Engineer: The target is a CRP/FNR family transcriptional regulator, a cyclic AMP receptor protein from Halobacteroidaceae.

Target sequence: MVKMDFLSKIPLFSDLSNSELKEIEKITMFKEEEADRILFFEDDAGDAIYLILDGMVKVSKISTSGREKTLAILEKGDFFGEMSLLDGGLRSATAQVLEDVELLSIHRQDFLQVLHSYPQIGSKVIAVLSRRLRETNRQLGNAHFKSVTERIKELLIKLAKEKGEKVKDGVLIKQYLTHHELANLAGTSRESMTRTLNKLQEAGWLKIKDKDLIIVEATINNL

Starting minibinder: MSLKERVEKALKEAEEMVEEARKMYENGEDPDKFAEMTLKAMGKEMELSRLFGEYLMEEEEKQ

Predicted structure:
């Protein structure tokens, strides 16, 4: 059971009163799942939407060529599973845990009722989508003028700002994503991601340690 | 239709859904329709993100 203090800190619910938070608590179920767990497969029946409280989830589909296509890497504050609301309850993609997660699950009917009862929650969702669309539009305009290396550096700096930890040598990014998953986020191939990370390490821009990345302090300060 | 044109179309459609939902909220319109439009906008944004990822990979292959 999720405590009301925790719910009030979730941005989507931050404008709700204590009495309204009690109503949300009644319809949410807390779940913990370990890395590598498949939460559901594409075409599974299901009627729950998930909110990520901590950790990471990969959403993917199998393309017509039989290759896995990553649709998104989701983290704290993100939702997934909502596409089943449009398609009559079947999952439109596979969801796999990348980093141990804490989730809230909400049944479809309850989520729809939340949006109906609390339009301010819907308003916050719309604001998030608006920001995502603006960023996509900006990136679309820039795609022809940025090299693969520039896109990768921007991704890594963004990750460092959002999730980085200061360490002796720079900023540590605890990295649970494979090179393939990083490549999807940067809009490049796995091979190009691997090659570019190696080049950046050779140039002293970063250090690679197992799965973790360290953006070197001197590189950051030279900006 | 090129992948870039498909991305541009999906982006425009998503922007229109978001703007329609915003107007519904601001005008105090039917909460049921607002909730449904919000869910549709969430789904469209996910489709756009997938298409955009494919587009960026295609552009890399041209280089």
């Amino acid at each position: 059971m999720v405590k009301m203090d925790f719910l009030s800190k979730i941005p989507l619910f931050s404008d709700l009163s204590n009495s309204e938070l009690k109503e949300i608590e009644k319809i949410t179920m807390f779940k913990e799942e370990e890395a590598d767990r498949i939460l559901f497969f594409e075409d599974d029946a299901g009627d729950a939407i998930y909110l990520i409280l901590d950790g990471m989830v990969k959403v993917s589909k199998i393309s017509t060529s039989g290759r896995e296509k990553t649709l998104a890497i989701l983290e704290k504050g993100d939702f997934f599973g909502e596409m089943s609301l449009l398609d009559g309850g079947l999952r439109s993609a596979t969801a796999q845990v990348l980093e141990d997660v804490e989730l809230l699950s909400i049944h479809r009917q309850d989520f729809l009722q939340v949006l109906h009862s609390y339009p301010q929650i819907g308003s916050k969702v719309i604001a998030v989508l608006s920001r995502r669309l603006r960023e996509t539009n900006r990136q679309l305009g820039n795609a022809h003028f940025k090299s693969v290396t520039e896109r990768i550096k921007e991704l890594l700096i963004k990750l460092a700002k959002e999730k980085g930890e200061k360490v002796k040598d720079g900023v540590l990014i605890k990295q649970y994503l494979t090179h393939h998953e990083l490549a999807n986020l940067a809009g490049t191939s796995r091979e190009s991601m691997t090659r570019t990370l190696n080049k950046l390490q050779e140039a002293g821009w970063l250090k690679i340690k197992d799965k973790d990345l360290i953006i070197v302090e001197a590189t950051i300060n030279n900006l | 239709m090129s992948l870039k044109e498909r991305v541009e179309k999906a982006l425009k459609e998503a922007e229109e859904m978001v703007e329609e939902a915003r107007k519904m909220y601001e005008n105090g319109e039917d909460p049921d329709k607002f909730a449904e439009m919000t869910l549709k906008a969430m789904g469209k944004e996910m489709e756009l993100s997938r298409l955009f990822g494919e587009y960026l990979m295609e552009e890399e292959e041209k280089q």

Analyst: All structures and binding outcomes here are computed, and none has been measured.

Engineer: Is the K4->Y/D32->K variant a poorer binder than the starting design, our first reference?

Analyst: No, it is predicted to bind better and becomes the reference. On the binder's first helix, position 4 trades a hydrogen bond to target H144 for ring packing against L140 and H144. On the second, position 32 loses its hydrogen bond to target H116 but still rests against it. Extra nonpolar contact may help, though the substitutions share the credit.

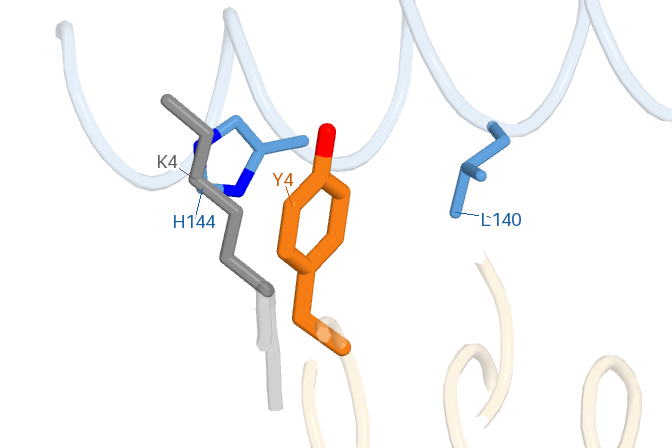
K4->Y beside target L140 and H144, with the old side chain gray, the new one orange and target residues blue. Each close-up shows one of several predicted models, with close polar atoms joined by dashes; a bond that most other predictions lack is treated as absent in the text.

Engineer: Could you check whether K32->H/A35->G gives the target a stronger partner?

Analyst: No, an equivalent one is predicted, so the reference stays. Histidine meets target H116 as lysine does. Glycine gives up alanine's packing against target L115 and H116, while binder E36 gains a hydrogen bond to H116, perhaps compensating.

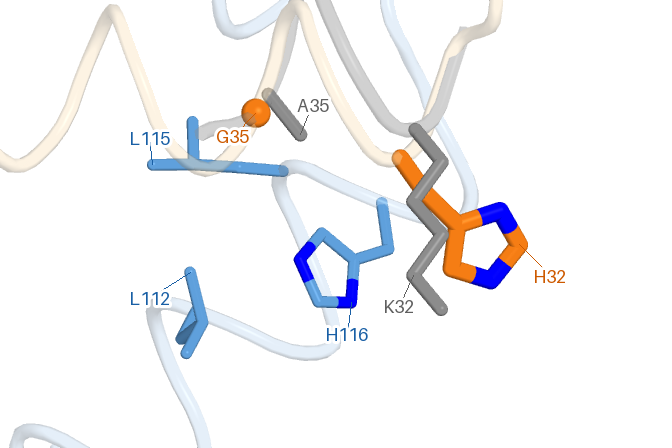
K32->H and A35->G near target L112, L115 and H116.

Engineer: Would V18->I/R50->H tighten or loosen the grip?

Analyst: Neither, by prediction. Isoleucine retains target L129 and L133 but loses S130. Histidine, on the second helix, keeps arginine's contact with target S92 and adds hydrogen bonds to its backbone and to K61, without evident gain.

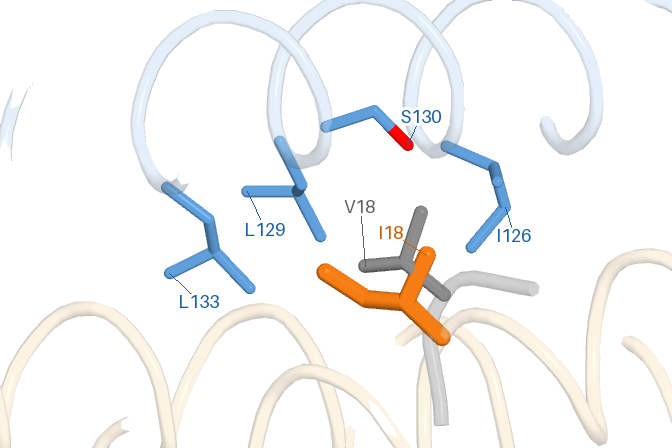
V18->I among target I126, L129, S130 and L133.

Engineer: Does R50->N alone bind less or more avidly than the reference?

Analyst: Equally avidly, as modelled. Asparagine stays against target S92 and adds a hydrogen bond to it, suggesting that arginine's length and charge are dispensable.

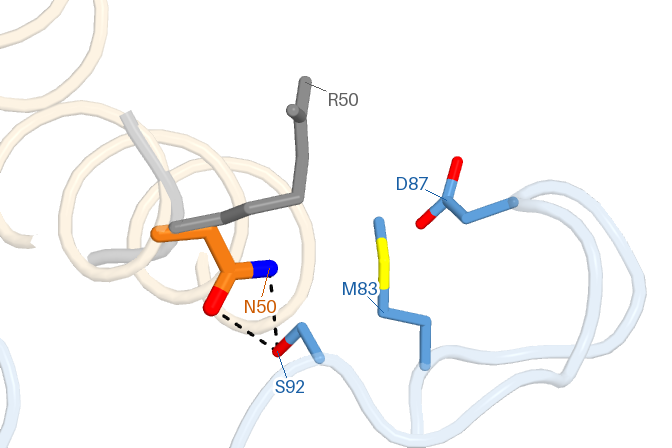
R50->N near target M83, D87 and S92.

Engineer: Any binding benefit from L11->Q/E45->D?

Analyst: No predicted benefit, and no harm. Glutamine exchanges leucine's packing on target L133 for a hydrogen bond to its backbone, and still touches N137. The shorter aspartate preserves the salt bridge to target R132, although it sits near the like-charged E82.

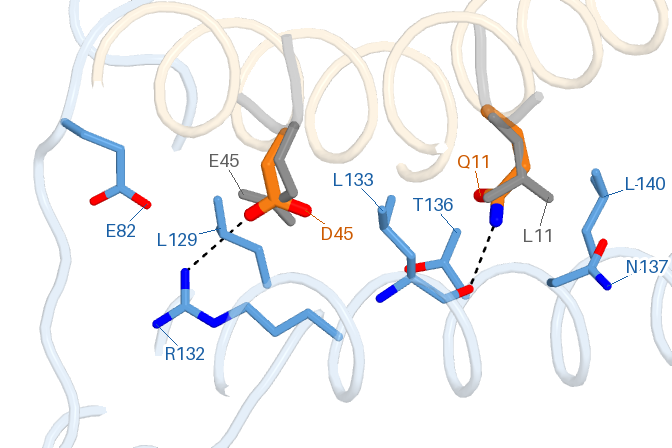
L11->Q and E45->D with target E82, R132, L133 and N137.

Engineer: If the reference acquires E36->M/G53->Y, which way does binding move?

Analyst: The prediction stays flat. Both second-helix positions go from grazing the target to lying against it, methionine at L112 and tyrosine at L71 and A72. The pose shifts too, and the added contact brings no net gain.

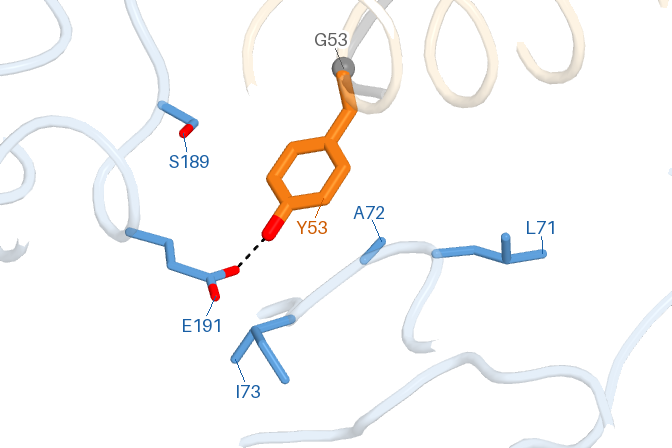
G53->Y near target L71, A72 and I73, with the old binder laid onto the new pose.

Engineer: Is the E59->F variant a poorer binder?

Analyst: No, it is computed to be equivalent. Near the binder's C-terminus, phenylalanine settles against target A143 and S147, which glutamate only brushes. These small residues may offer a ring little to bury.

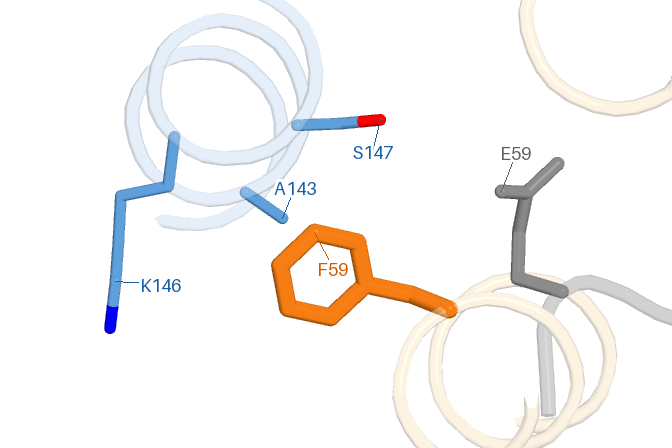
E59->F beside target A143, K146 and S147.

Engineer: Does E54->V give the target a stronger partner?

Analyst: No, an equal one is expected. Valine, late in the second helix, leans on target K61. Glutamate scarcely reaches that lysine, so removing its charge probably costs little.

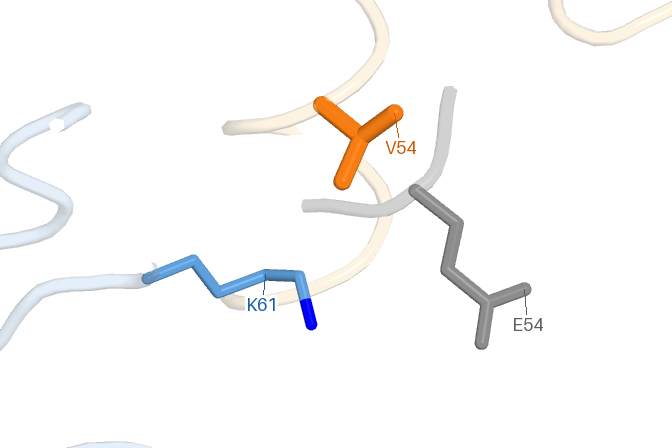
E54->V beside target K61.

Engineer: Would V18->A/R22->T tighten or loosen the grip?

Analyst: Likely neither, according to the prediction. Alanine largely withdraws from valine's site on target L129, S130 and L133, while position 22 only skims I126 either way. With isoleucine also tolerated, position 18 seems forgiving about size.

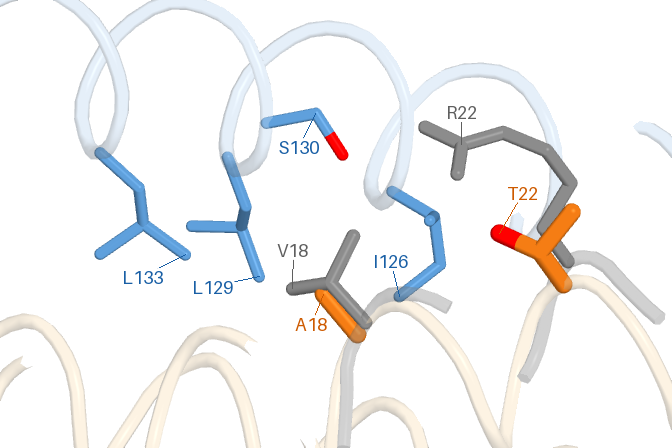
V18->A and R22->T near target I126, L129, S130 and L133.

Engineer: Does T38->V/E60->A bind less or more avidly?

Analyst: Less avidly, as predicted, so it is dropped. Valine keeps threonine's contacts with target L115, V125 and I126 and adds G122. Alanine removes the salt bridge from binder E60 to target K69, and binder F34 loses target I126. The missing charge pair is a plausible cause, but neither substitution is tried alone.

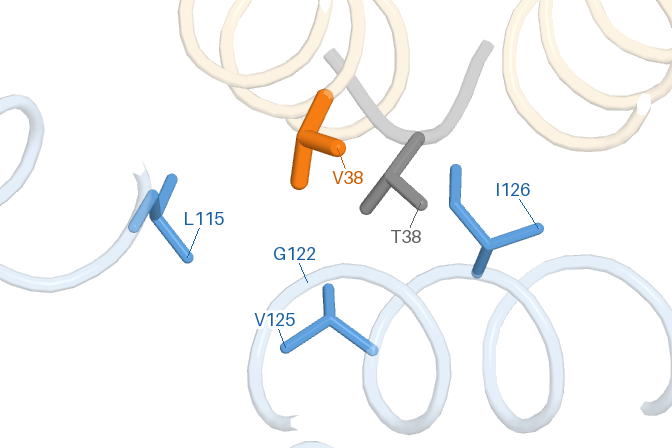
T38->V among target L115, G122, V125 and I126.

Engineer: Any benefit from L11->F/Q63->N?

Analyst: Neither benefit nor harm is predicted. Phenylalanine covers the same target L133 and N137 as leucine. The binder's last residue goes from no stable contact to merely grazing target E150.

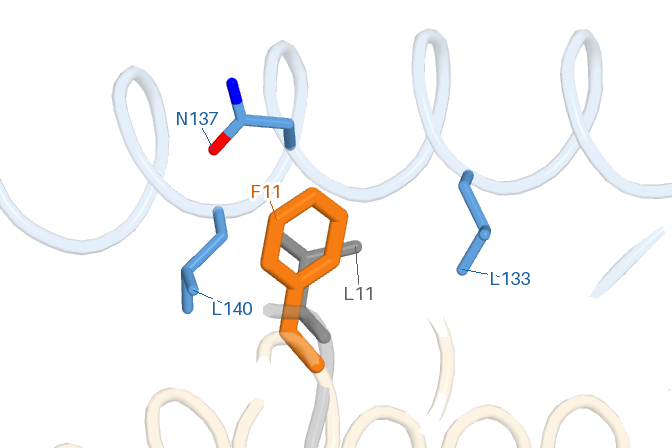
L11->F beside target L133, N137 and L140.

Engineer: If the reference acquires G53->K, where does binding go?

Analyst: Upward in the prediction, and this becomes the reference. Glycine hardly reaches target L71, whereas lysine lies along A72 and forms a salt bridge with D78. Tyrosine also reaches A72 in the earlier paired step without a gain, so the charge pair may be what matters.

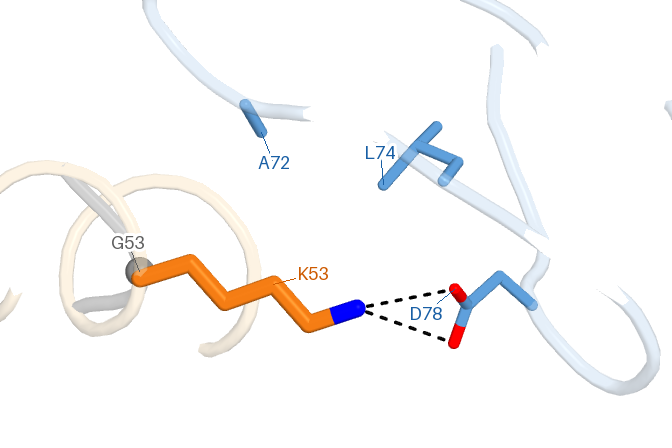
G53->K with target A72, L74 and D78, the old binder laid onto the new pose.

Engineer: Is the Y4->K/R50->Y variant a poorer binder?

Analyst: No, it is modelled as equivalent. Position 4 lets go of target L140 and H144. Position 50 exchanges arginine's salt bridge to target E82, present in this reference, for packing against V59, L71 and A72. The effects may cancel, or both may be small.

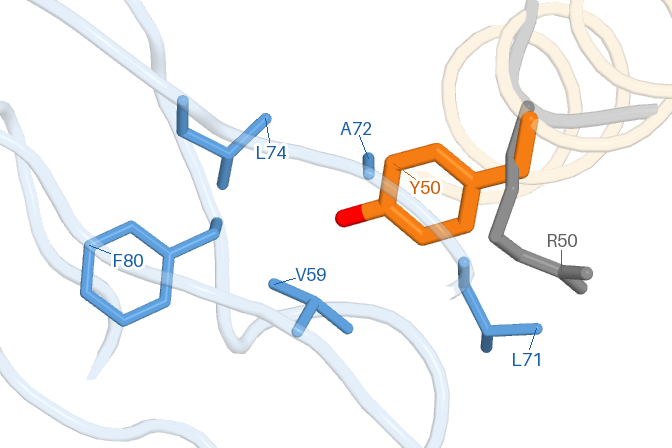
R50->Y near target V59, L71 and A72, with the old binder laid onto the new pose.

Engineer: Does A14->W/E15->I give the target a stronger partner?

Analyst: No, a far weaker one is predicted, and it is discarded. Both first-helix positions touch target L133 before and after, and tryptophan also reaches L129 and T136. Meanwhile, binder M42 loses target L129 and binder E45 loses L133. The bulky ring may crowd out the second helix, though isoleucine could contribute to the loss.

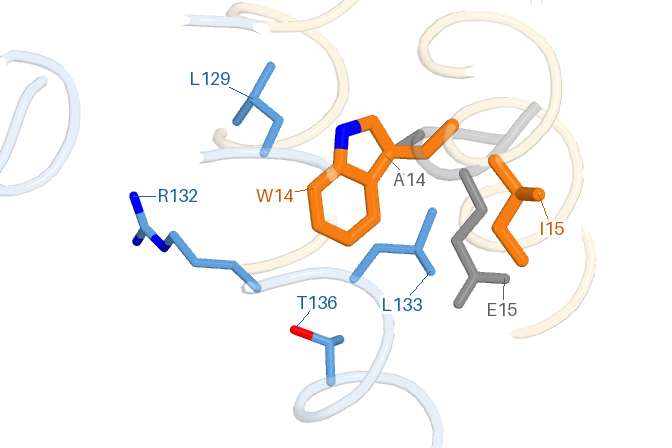
A14->W and E15->I against target L129, R132, L133 and T136.

Engineer: Would E36->K/K44->L tighten or loosen the grip?

Analyst: Neither is expected. Position 36 touches target L112 with either charge, probably through the side chain's carbons. Leucine at 44 firms up a glancing contact with target L86, to no evident advantage.

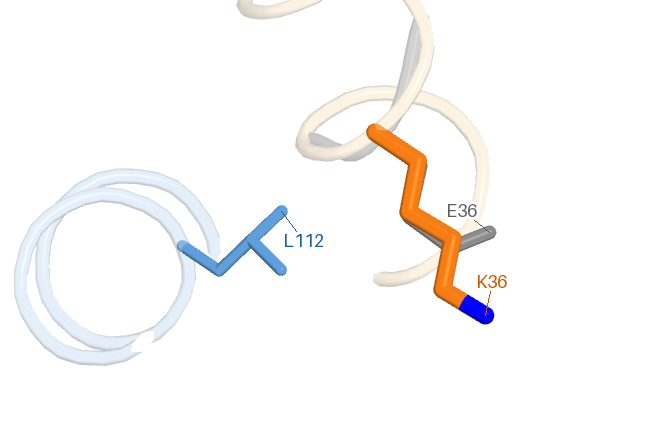
E36->K beside target L112.

Engineer: Does L39->M/R50->I bind less or more avidly?

Analyst: More avidly, by prediction, so both are kept. Methionine retains leucine's contacts with target F111, L112 and L115 and extends to L85 and R108. Isoleucine gives up the salt bridge to target E82 and only brushes V59, L71, A72 and L74. A flexible chain may fit the mostly hydrophobic pocket around position 39 better, but the gain belongs to the pair.

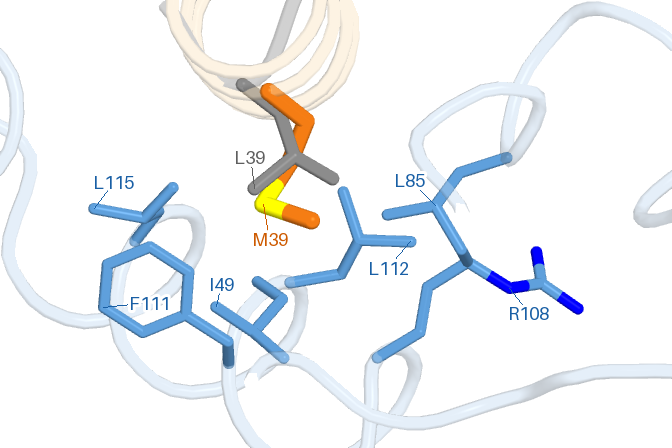
L39->M among target I49, L85, R108, F111, L112 and L115.

Engineer: Which design is best overall?

Analyst: That last one, carrying K4->Y/D32->K/L39->M/R50->I/G53->K. It has a confidently modelled interface and is predicted to bind far better than the start.

Final sequence: MSLYERVEKALKEAEEMVEEARKMYENGEDPKKFAEMTMKAMGKEMELSILFKEYLMEEEEKQ

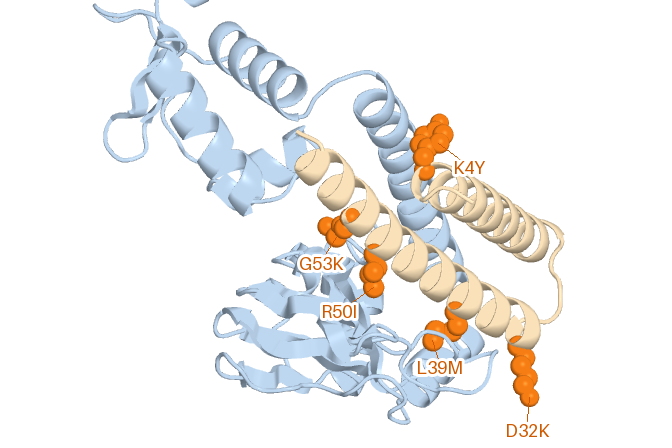
The final complex, with the target pale blue, the binder pale orange and side chains that differ from the start as orange spheres.

Engineer: What does this target want from a binder?

Analyst: The predictions favor two helices laying mostly nonpolar side chains along the target's helical surface from I126 to L140. Binder V7, L11, A14, V18, A21, L48, F52 and Y55 line it, with Y4 at one end and Y25 and F34 near target P119. Flexible hydrophobic chains at binder 39, 42 and 46 cover the region around target F111 and F79.

They also favor a lysine at binder 53 facing target D78, the only gain traced to a single substitution. Acidic side chains supply the other charge pairs, binder 45 with target R132, and binder 54 and 58 with target K69. Binder 11, 18, 36 and 50 tolerate variety, and extra packing at 54 or 59 brings no predicted reward.

The combinations to avoid are A14->W/E15->I above all, and T38->V/E60->A. Keeping position 14 small and position 60 acidic is the cautious reading, although E60 has no steady target contact in the final model.